# Side-chain changes in a minibinder against a GYD domain protein

The target is a GYD domain protein from unclassified Betaproteobacteria.

Target sequence: MAKYLIVATYTADGMKGVLREGGSARRSTIADIVKNLDGSLEAFYFAFGVNDVYSIVDLPDNVTAAAMAMHISAAGMCRCDVTALLTPEEIDKSARTKMWFRPPGA

Starting binder sequence: SSEREKLSEAELDDFIEALDEAGERYQRDDGSPEDRRAAAFFFRKNLQRLVRERELSDDQVSRLREGFERFVEKILSS

The two are predicted to dock like this:
Amino acid sequence: MAKYLIVATYTADGMKGVLREGGSARRSTIADIVKNLDGSLEAFYFAFGVNDVYSIVDLPDNVTAAAMAMHISAAGMCRCDVTALLTPEEIDKSARTKMWFRPPGA
Amino acid sequence: SSEREKLSEAELDDFIEALDEAGERYQRDDGSPEDRRAAAFFFRKNLQRLVRERELSDDQVSRLREGFERFVEKILSS
């Protein structure tokens, strides 16, 4: 499982959908989609500012995250960006990972 | 970005209908004043984005603004 930040901005059609169904129903729809992808919805917030939704999902892998993003975009409801997230513990593990490389300019 | 897409009369009417429906739903719900104000801010910025990204006539902008004002009145008066 990995964590992903999904940031979305609604199109007119997406906004109209939120007006009609409400924010709680929209959150439930996204939670069901993520569950069907063998994941879970960790956080979902509507936002002021330039973007409309900030959410964090747990999904099995990057291919699954890409599939979700492609489906959301193809539906025409929003424009979205997906960013893979790392926990502090994963950063600790990365710092301990040994690598063989030649430093640039050395 | 190139050319903005015009907003059709059907799209405008459907959007205004969605605003009216949402306003009626907020009147039925016992949401906090903070929640209702937050909803007004959220939908206002999205309508402003619609006006920026699509080509609307002055009449369409006025009708959209009037629809939004009805929405705000409904949710702040409940």

All structures and binding outcomes here are computed predictions, and none has been checked by experiment.

## Contacts along helices 1 and 2

The first candidate carries F15L, F41I and N46P. In the starting binder, our reference, F15 on helix 1 rests against target A12, M15, K16 and L19. On helix 2, F41 lies against target F48, while N46 touches target M15 and hydrogen-bonds to target D52.

Put simply, these mutations are predicted to make the binder stick less tightly. I41 still reaches target F48, but L15 and P46 keep only target M15. Binder F42 and F43 lose that methionine, while binder L47 gains it and binder F71 picks up target L19. The smaller leucine or a proline disturbing the helix could be responsible.

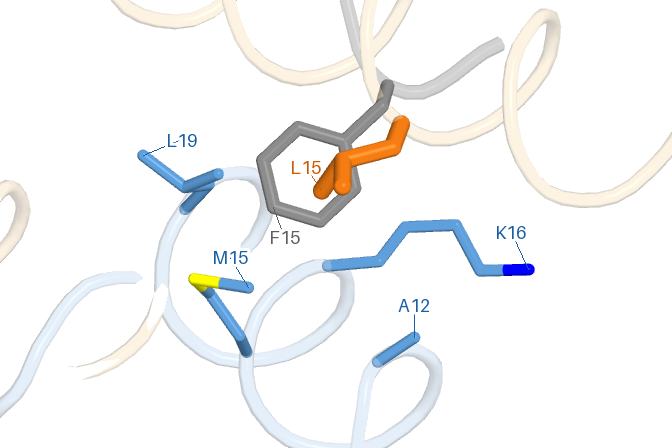
F15L beside target A12, M15, K16 and L19, with the old side chain in gray, the new one in orange and target residues in blue. Dashes in these pictures mark polar contacts in a single prediction; the text counts only contacts that most of the models share.

Next, A10R replaces a helix 1 alanine that has no lasting contact with the target. Predicted binding deteriorates. The arginine finds no steady partner either, while binder D14 loses its salt bridge to target R20 and binder F15 leaves target K16. Any effect therefore seems indirect.

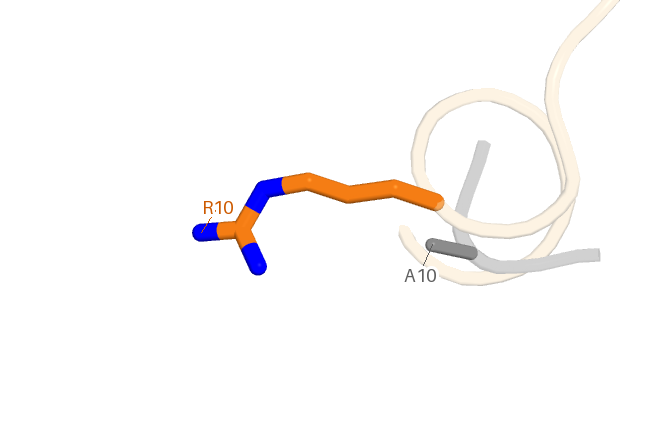
A10R, with no target residue near enough to draw.

R25L changes the helix 1 arginine that hydrogen-bonds to the backbone of target L19 and R20. The computed change in binding is a large decrease, and the binder can no longer be placed reliably. Leucine's side chain cannot donate hydrogen bonds, so it probably leaves those backbone groups without a partner.

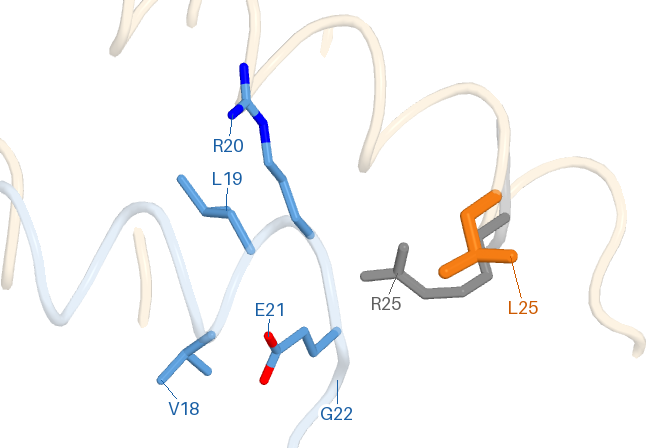
R25L near target V18, L19, R20, E21 and G22.

## Helix 2 at target D52, and its neighbors

The next candidate combines F15M, A38S and R49Y. Binder F15 covers the target patch around M15, and binder A38 just grazes target F48. Binder R49 touches target T9, hydrogen-bonds to the backbone of target V50 and forms a salt bridge with target D52, though it lies near the like-charged target R79.

According to the prediction, this variant binds far worse than the reference. No dependable complex emerges. Tyrosine cannot reproduce the salt bridge, a plausible cause, although the other mutations may contribute.

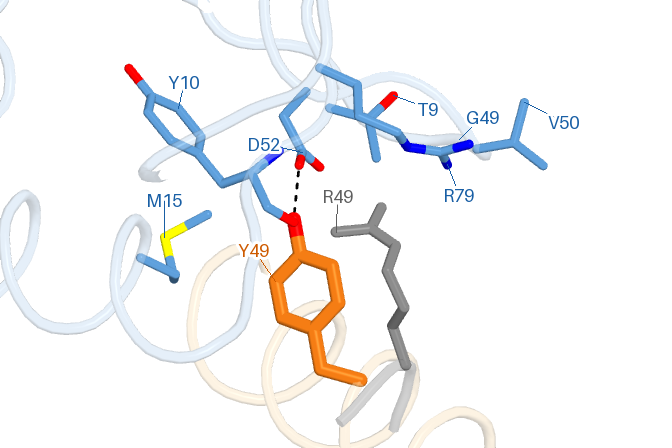
R49Y among target T9, Y10, V50, D52 and R79.

E17Q, A18S and E53T come together. On helix 1, E17 only brushes target R20, and A18 sits against target L19 and R20. On helix 2, E53 pairs with target R79. The mutations are expected to make the binder stick much less tightly, and its position becomes uncertain. Removing negative charge near target arginines may hurt, as may putting a hydroxyl into a nonpolar contact.

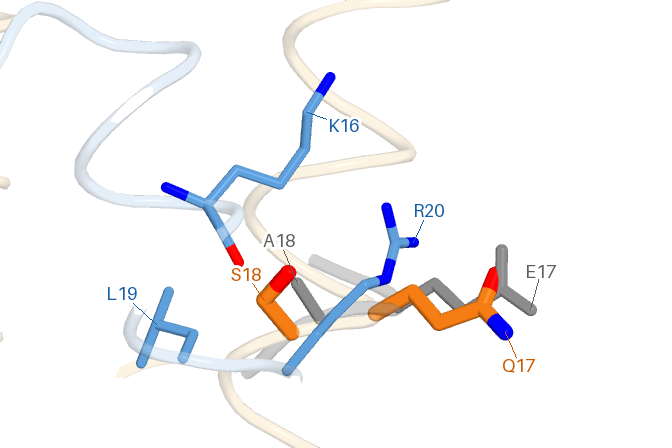
A18S and E17Q near target K16, L19 and R20, overlaid on the reference pose.

F42L, R49Y and E53Y all alter helix 2. F42 nestles among target Y10, M15, F46 and D52, while R49 and E53 form salt bridges with target D52 and R79, respectively. Modelled binding deteriorates sharply, leaving no trustworthy arrangement to inspect. A large ring and both charges disappear at once, so the loss cannot be assigned to one position.

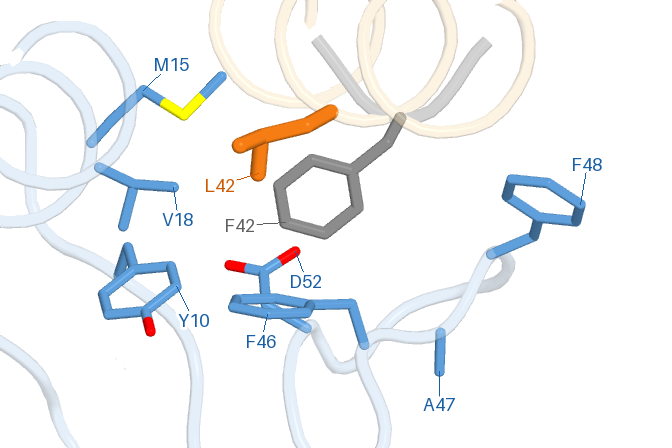
F42L among target Y10, M15, F46 and D52, overlaid on the reference pose.

F43Y, K45L and R49N follow on the same helix. F43 contacts target M15, V18 and L19. K45 lies along target F48, hydrogen-bonds to the backbone of target A47, G49 and N51, and shares target D52 with binder R49.

The result is a steep decrease in predicted binding, with no settled pose. Neither leucine nor asparagine can balance the target aspartate's charge, and the tyrosine hydroxyl may suit its greasy surroundings poorly.

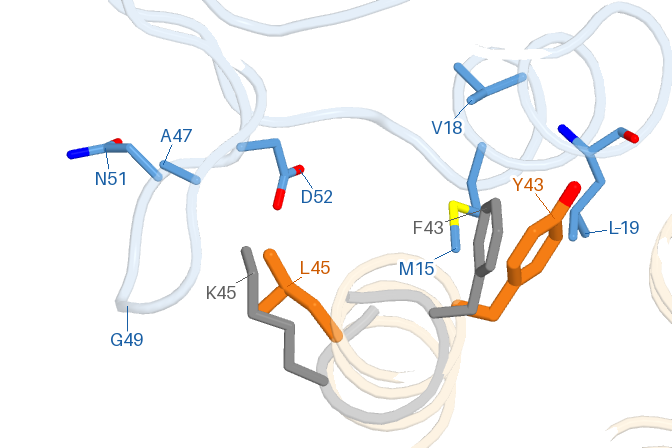
K45L and F43Y near target M15, V18, L19 and D52, overlaid on the reference pose.

R49M changes only the arginine that links the binder to target T9, V50 and D52. The prediction has this variant binding far worse than the reference, without a reliable placement. Methionine is also long and flexible, but it lacks the charge and hydrogen-bond donors. This single mutation suggests that those polar interactions outweigh any repulsion from target R79.

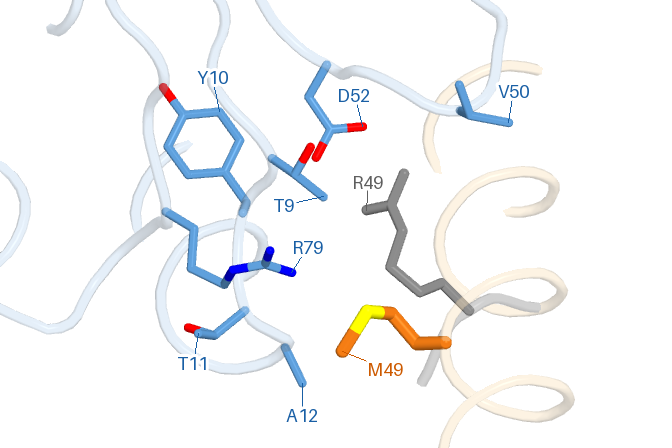
R49M near target T9, Y10, V50, D52 and R79.

## Around target M15, L19 and R20

D14Y, E21N and F42L span both helices. Binder D14 forms salt bridges with target K16 and R20, along with a backbone hydrogen bond to the latter. Binder E21 also pairs with that arginine, and binder F42 sits between target M15 and F46.

In short, the model expects this binder to stick much less tightly, and cannot position it with confidence. The target's positive patch loses its acidic partners, which could suffice even without the smaller residue at 42.

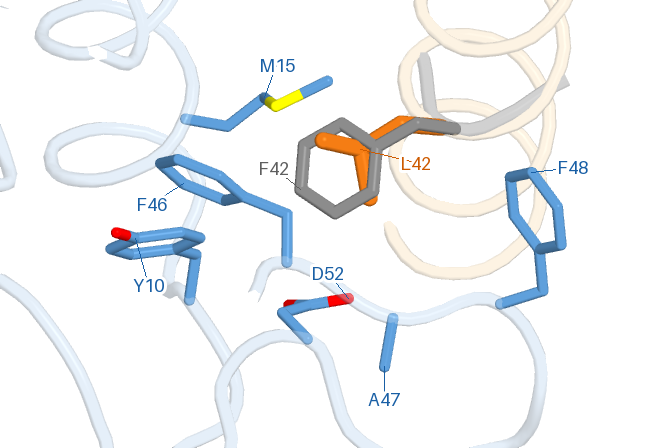
F42L near target Y10, M15, F46 and D52, overlaid on the reference pose.

F15L, L19F and F42W exchange hydrophobic residues for others of different size. Binder F15 and L19 both touch target L19, and binder F15 and F42 both touch target M15. Computed binding deteriorates greatly, and no convincing complex forms. Shape may matter as much as hydrophobicity: leucine could leave a gap at 15, or tryptophan could crowd the site at 42.

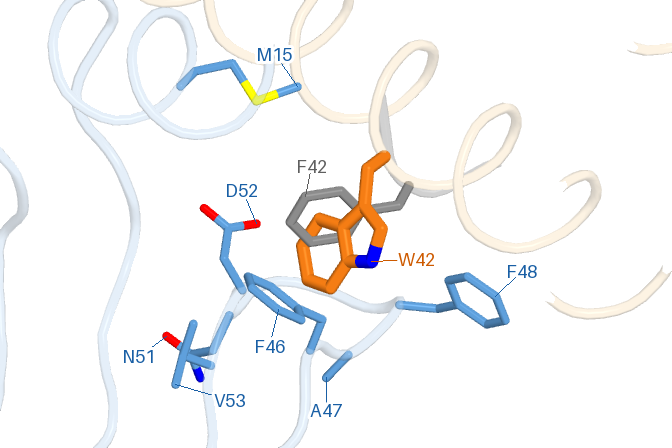
F42W near target M15, F46, F48 and D52, overlaid on the reference pose.

Another candidate brings D14G, A22V and F43Y. Binder D14 pairs with target K16 and R20, while binder A22 and F43 both rest on target L19. The expected change in binding is a large decrease, with the pose unresolved. Glycine removes the salt bridges and tends to loosen helices, while the other mutations add bulk around the same target leucine.

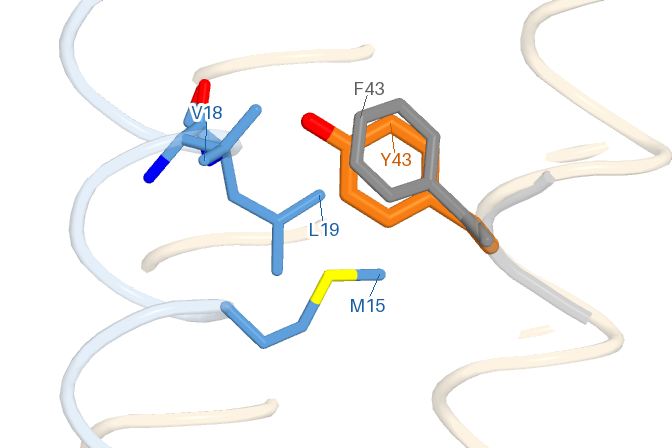
F43Y beside target M15, V18 and L19, overlaid on the reference pose.

N46V replaces the helix 2 asparagine that touches target M15 and hydrogen-bonds to target D52. According to the prediction, this variant binds far better than the reference, so it becomes the new reference.

V46 keeps the methionine contact and gives up the hydrogen bond. Binder F15 gains target D13, binder K45 gains target M15, and binder R49 gains target A12. Meanwhile binder F15 and A18 leave target L19, and binder F42 leaves target Y10.

A nonpolar side chain probably suits the methionine better, while binder K45 and R49 still satisfy target D52. Proline was nonpolar here too, but it disrupts helices and came with other mutations.

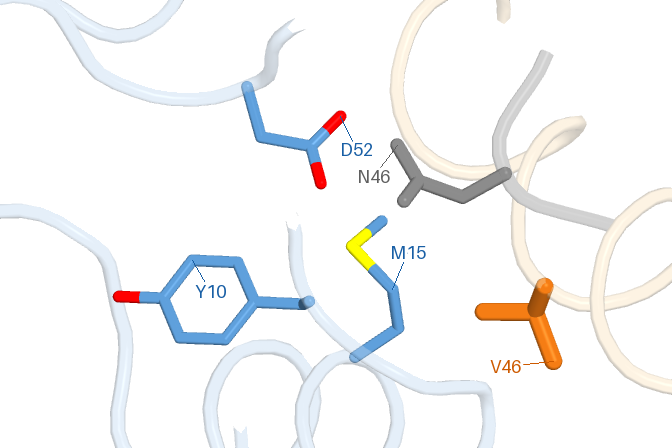
N46V beside target Y10, M15 and D52.

## The target's loops and charged patches

A38Y, F43V and R49P are made with V46 in place. Binder A38 skims target F48, and binder F43 meets target M15, V18 and L19. Binder R49 now touches target A12 and hydrogen-bonds to the backbone of target Y10, while still pairing with target D52.

Put plainly, the mutations are predicted to loosen binding greatly, and no credible pose remains. Proline removes the arginine's polar interactions and may kink helix 2, though the size changes at 38 and 43 could also matter.

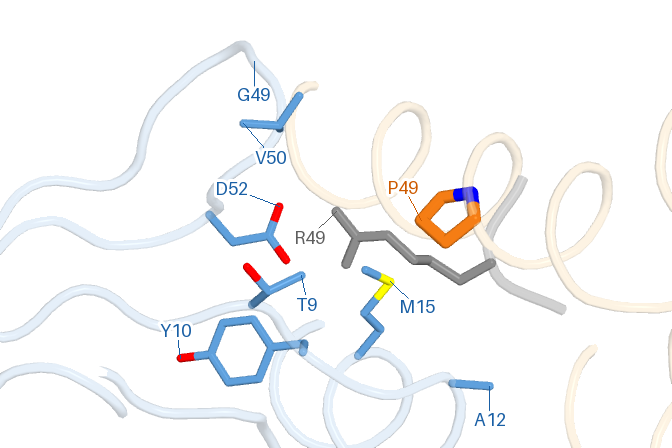
R49P near target Y10, A12, V50 and D52.

Then come E21K, F42L and E53M. In the reference, E21 pairs with target R20, and F42 contacts target M15, F46, A47 and D52. Binder E53 now lies against target T11 and A12, hydrogen-bonding to the latter's backbone. Predicted binding deteriorates severely, and the placement is unreliable. Lysine facing an arginine turns attraction into repulsion, one likely cause among several.

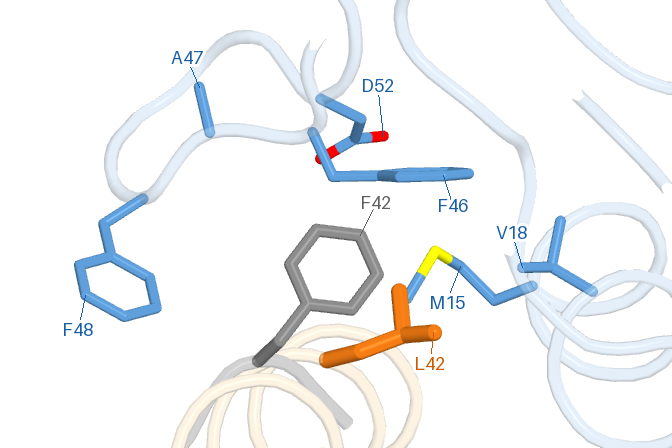
F42L near target M15, F46, A47 and D52, overlaid on the reference pose.

L19F, E21Q and K45E form the next candidate. Binder L19 touches target L19, and binder E21 pairs with target R20. Binder K45 contacts target M15 and F48 while holding the backbone of the target's A47–N51 loop and the charge of target D52.

The modelled change in binding is a large decrease, with no clear docking position. Glutamate at 45 would likely repel the target aspartate, and it cannot donate the lysine's hydrogen bonds. Glutamine at 21 also forfeits a salt bridge.

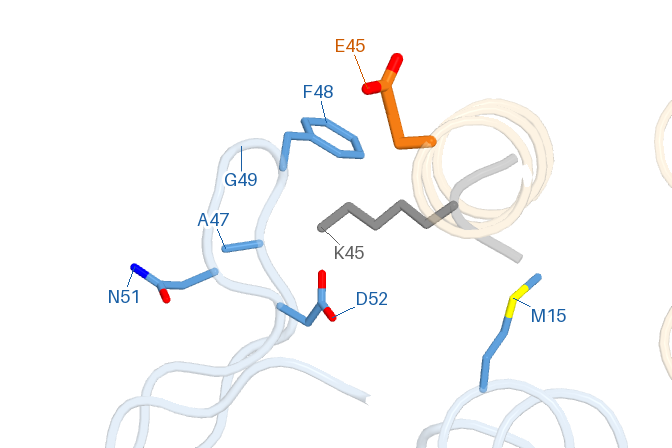
K45E near target A47, F48, G49, N51 and D52.

E21T alone alters the binder glutamate that pairs with target R20. By the prediction, this variant binds far worse than the reference. T21 makes no persistent contact with the target. Threonine is short and neutral, so the lost salt bridge is the likely explanation, consistent with the earlier candidates that changed this position.

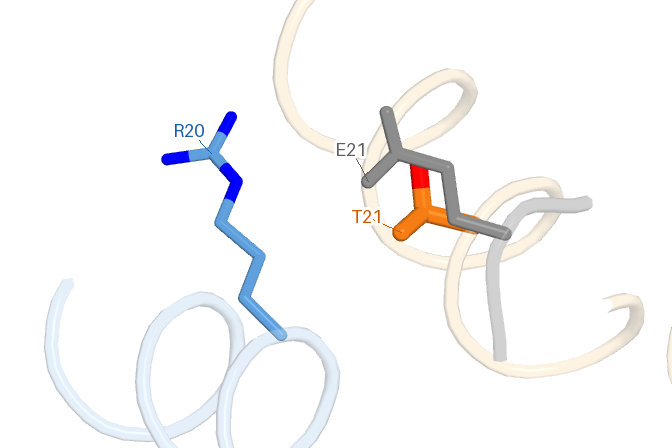
E21T beside target R20.

D14N swaps an amide for the binder carboxylate that pairs with target K16 and R20. Simply put, the binder is expected to stick much less tightly, and the model cannot settle on a pose. Asparagine nearly matches aspartate in size and shape, which points to charge as the important property.

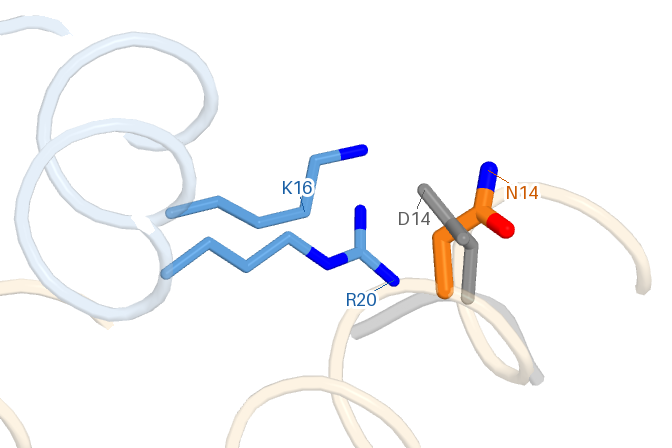
D14N beside target K16 and R20, overlaid on the reference pose.

A10R, L19F and F41I are combined next. Binder A10 has no regular contact with the target, binder L19 touches target L19, and binder F41 touches target F48. Predicted binding improves, and this candidate becomes the reference.

R10 remains without a steady partner, F19 and I41 keep their predecessors' partners, and binder D14 now also packs against target K16. These contacts do not clearly explain the gain. Each mutation appeared earlier in a candidate predicted to bind worse, A10R on its own, so context may matter and none can take individual credit.

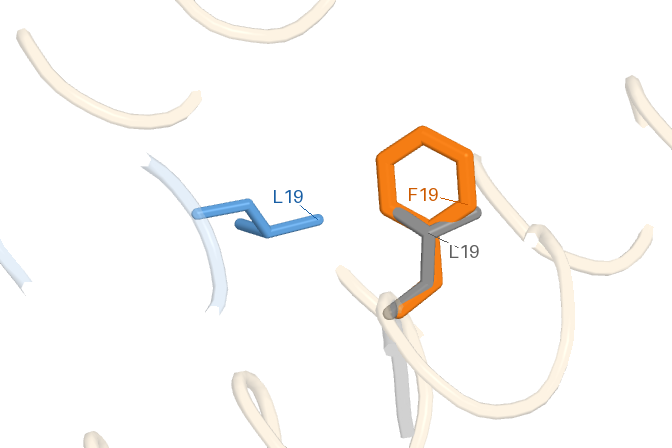
L19F against target L19.

## The whole interface

The best design overall carries A10R, L19F, F41I and N46V. It is predicted to bind far better than the starting binder, through a confidently modelled interface.

Final binder sequence: SSEREKLSERELDDFIEAFDEAGERYQRDDGSPEDRRAAAIFFRKVLQRLVRERELSDDQVSRLREGFERFVEKILSS

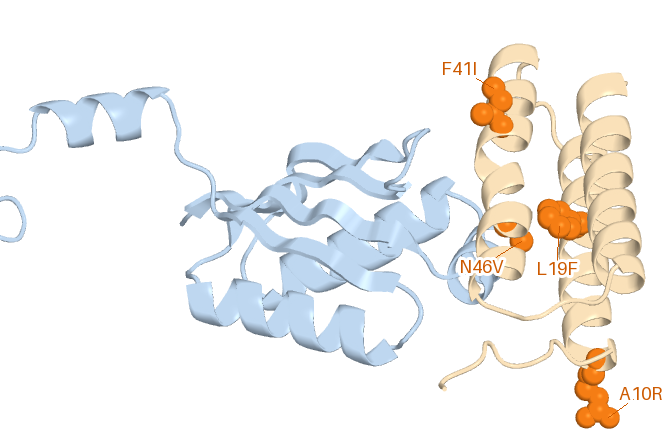
The final complex, with the target in pale blue, the binder in pale orange and the changed side chains as orange spheres.

The predictions favor a hydrophobic center flanked by matched charges. On binder helix 1, they favor acidic D14 and E21 facing the target's K16 and R20 patch, with R25 donating hydrogen bonds to the target backbone. On helix 2, they favor R49 and K45 at target D52 and its neighboring loop. Single mutations support positions 14, 21, 25 and 49, whereas the evidence for 45 comes from combinations.

In the center, the clearest predicted gain comes from a small nonpolar valine at binder position 46, against target M15. The best design also keeps F15, F42 and F43 on the target surface around A12, M15, L19 and F46, with small residues at 18 and 22 and E53 at target A12, although none was tested alone. Binder positions 19 and 41 appear to accept more than one hydrophobic side chain.

The predictions argue against neutralizing or reversing the key charges, and, less directly, against putting proline in helix 2 or replacing the central phenylalanines.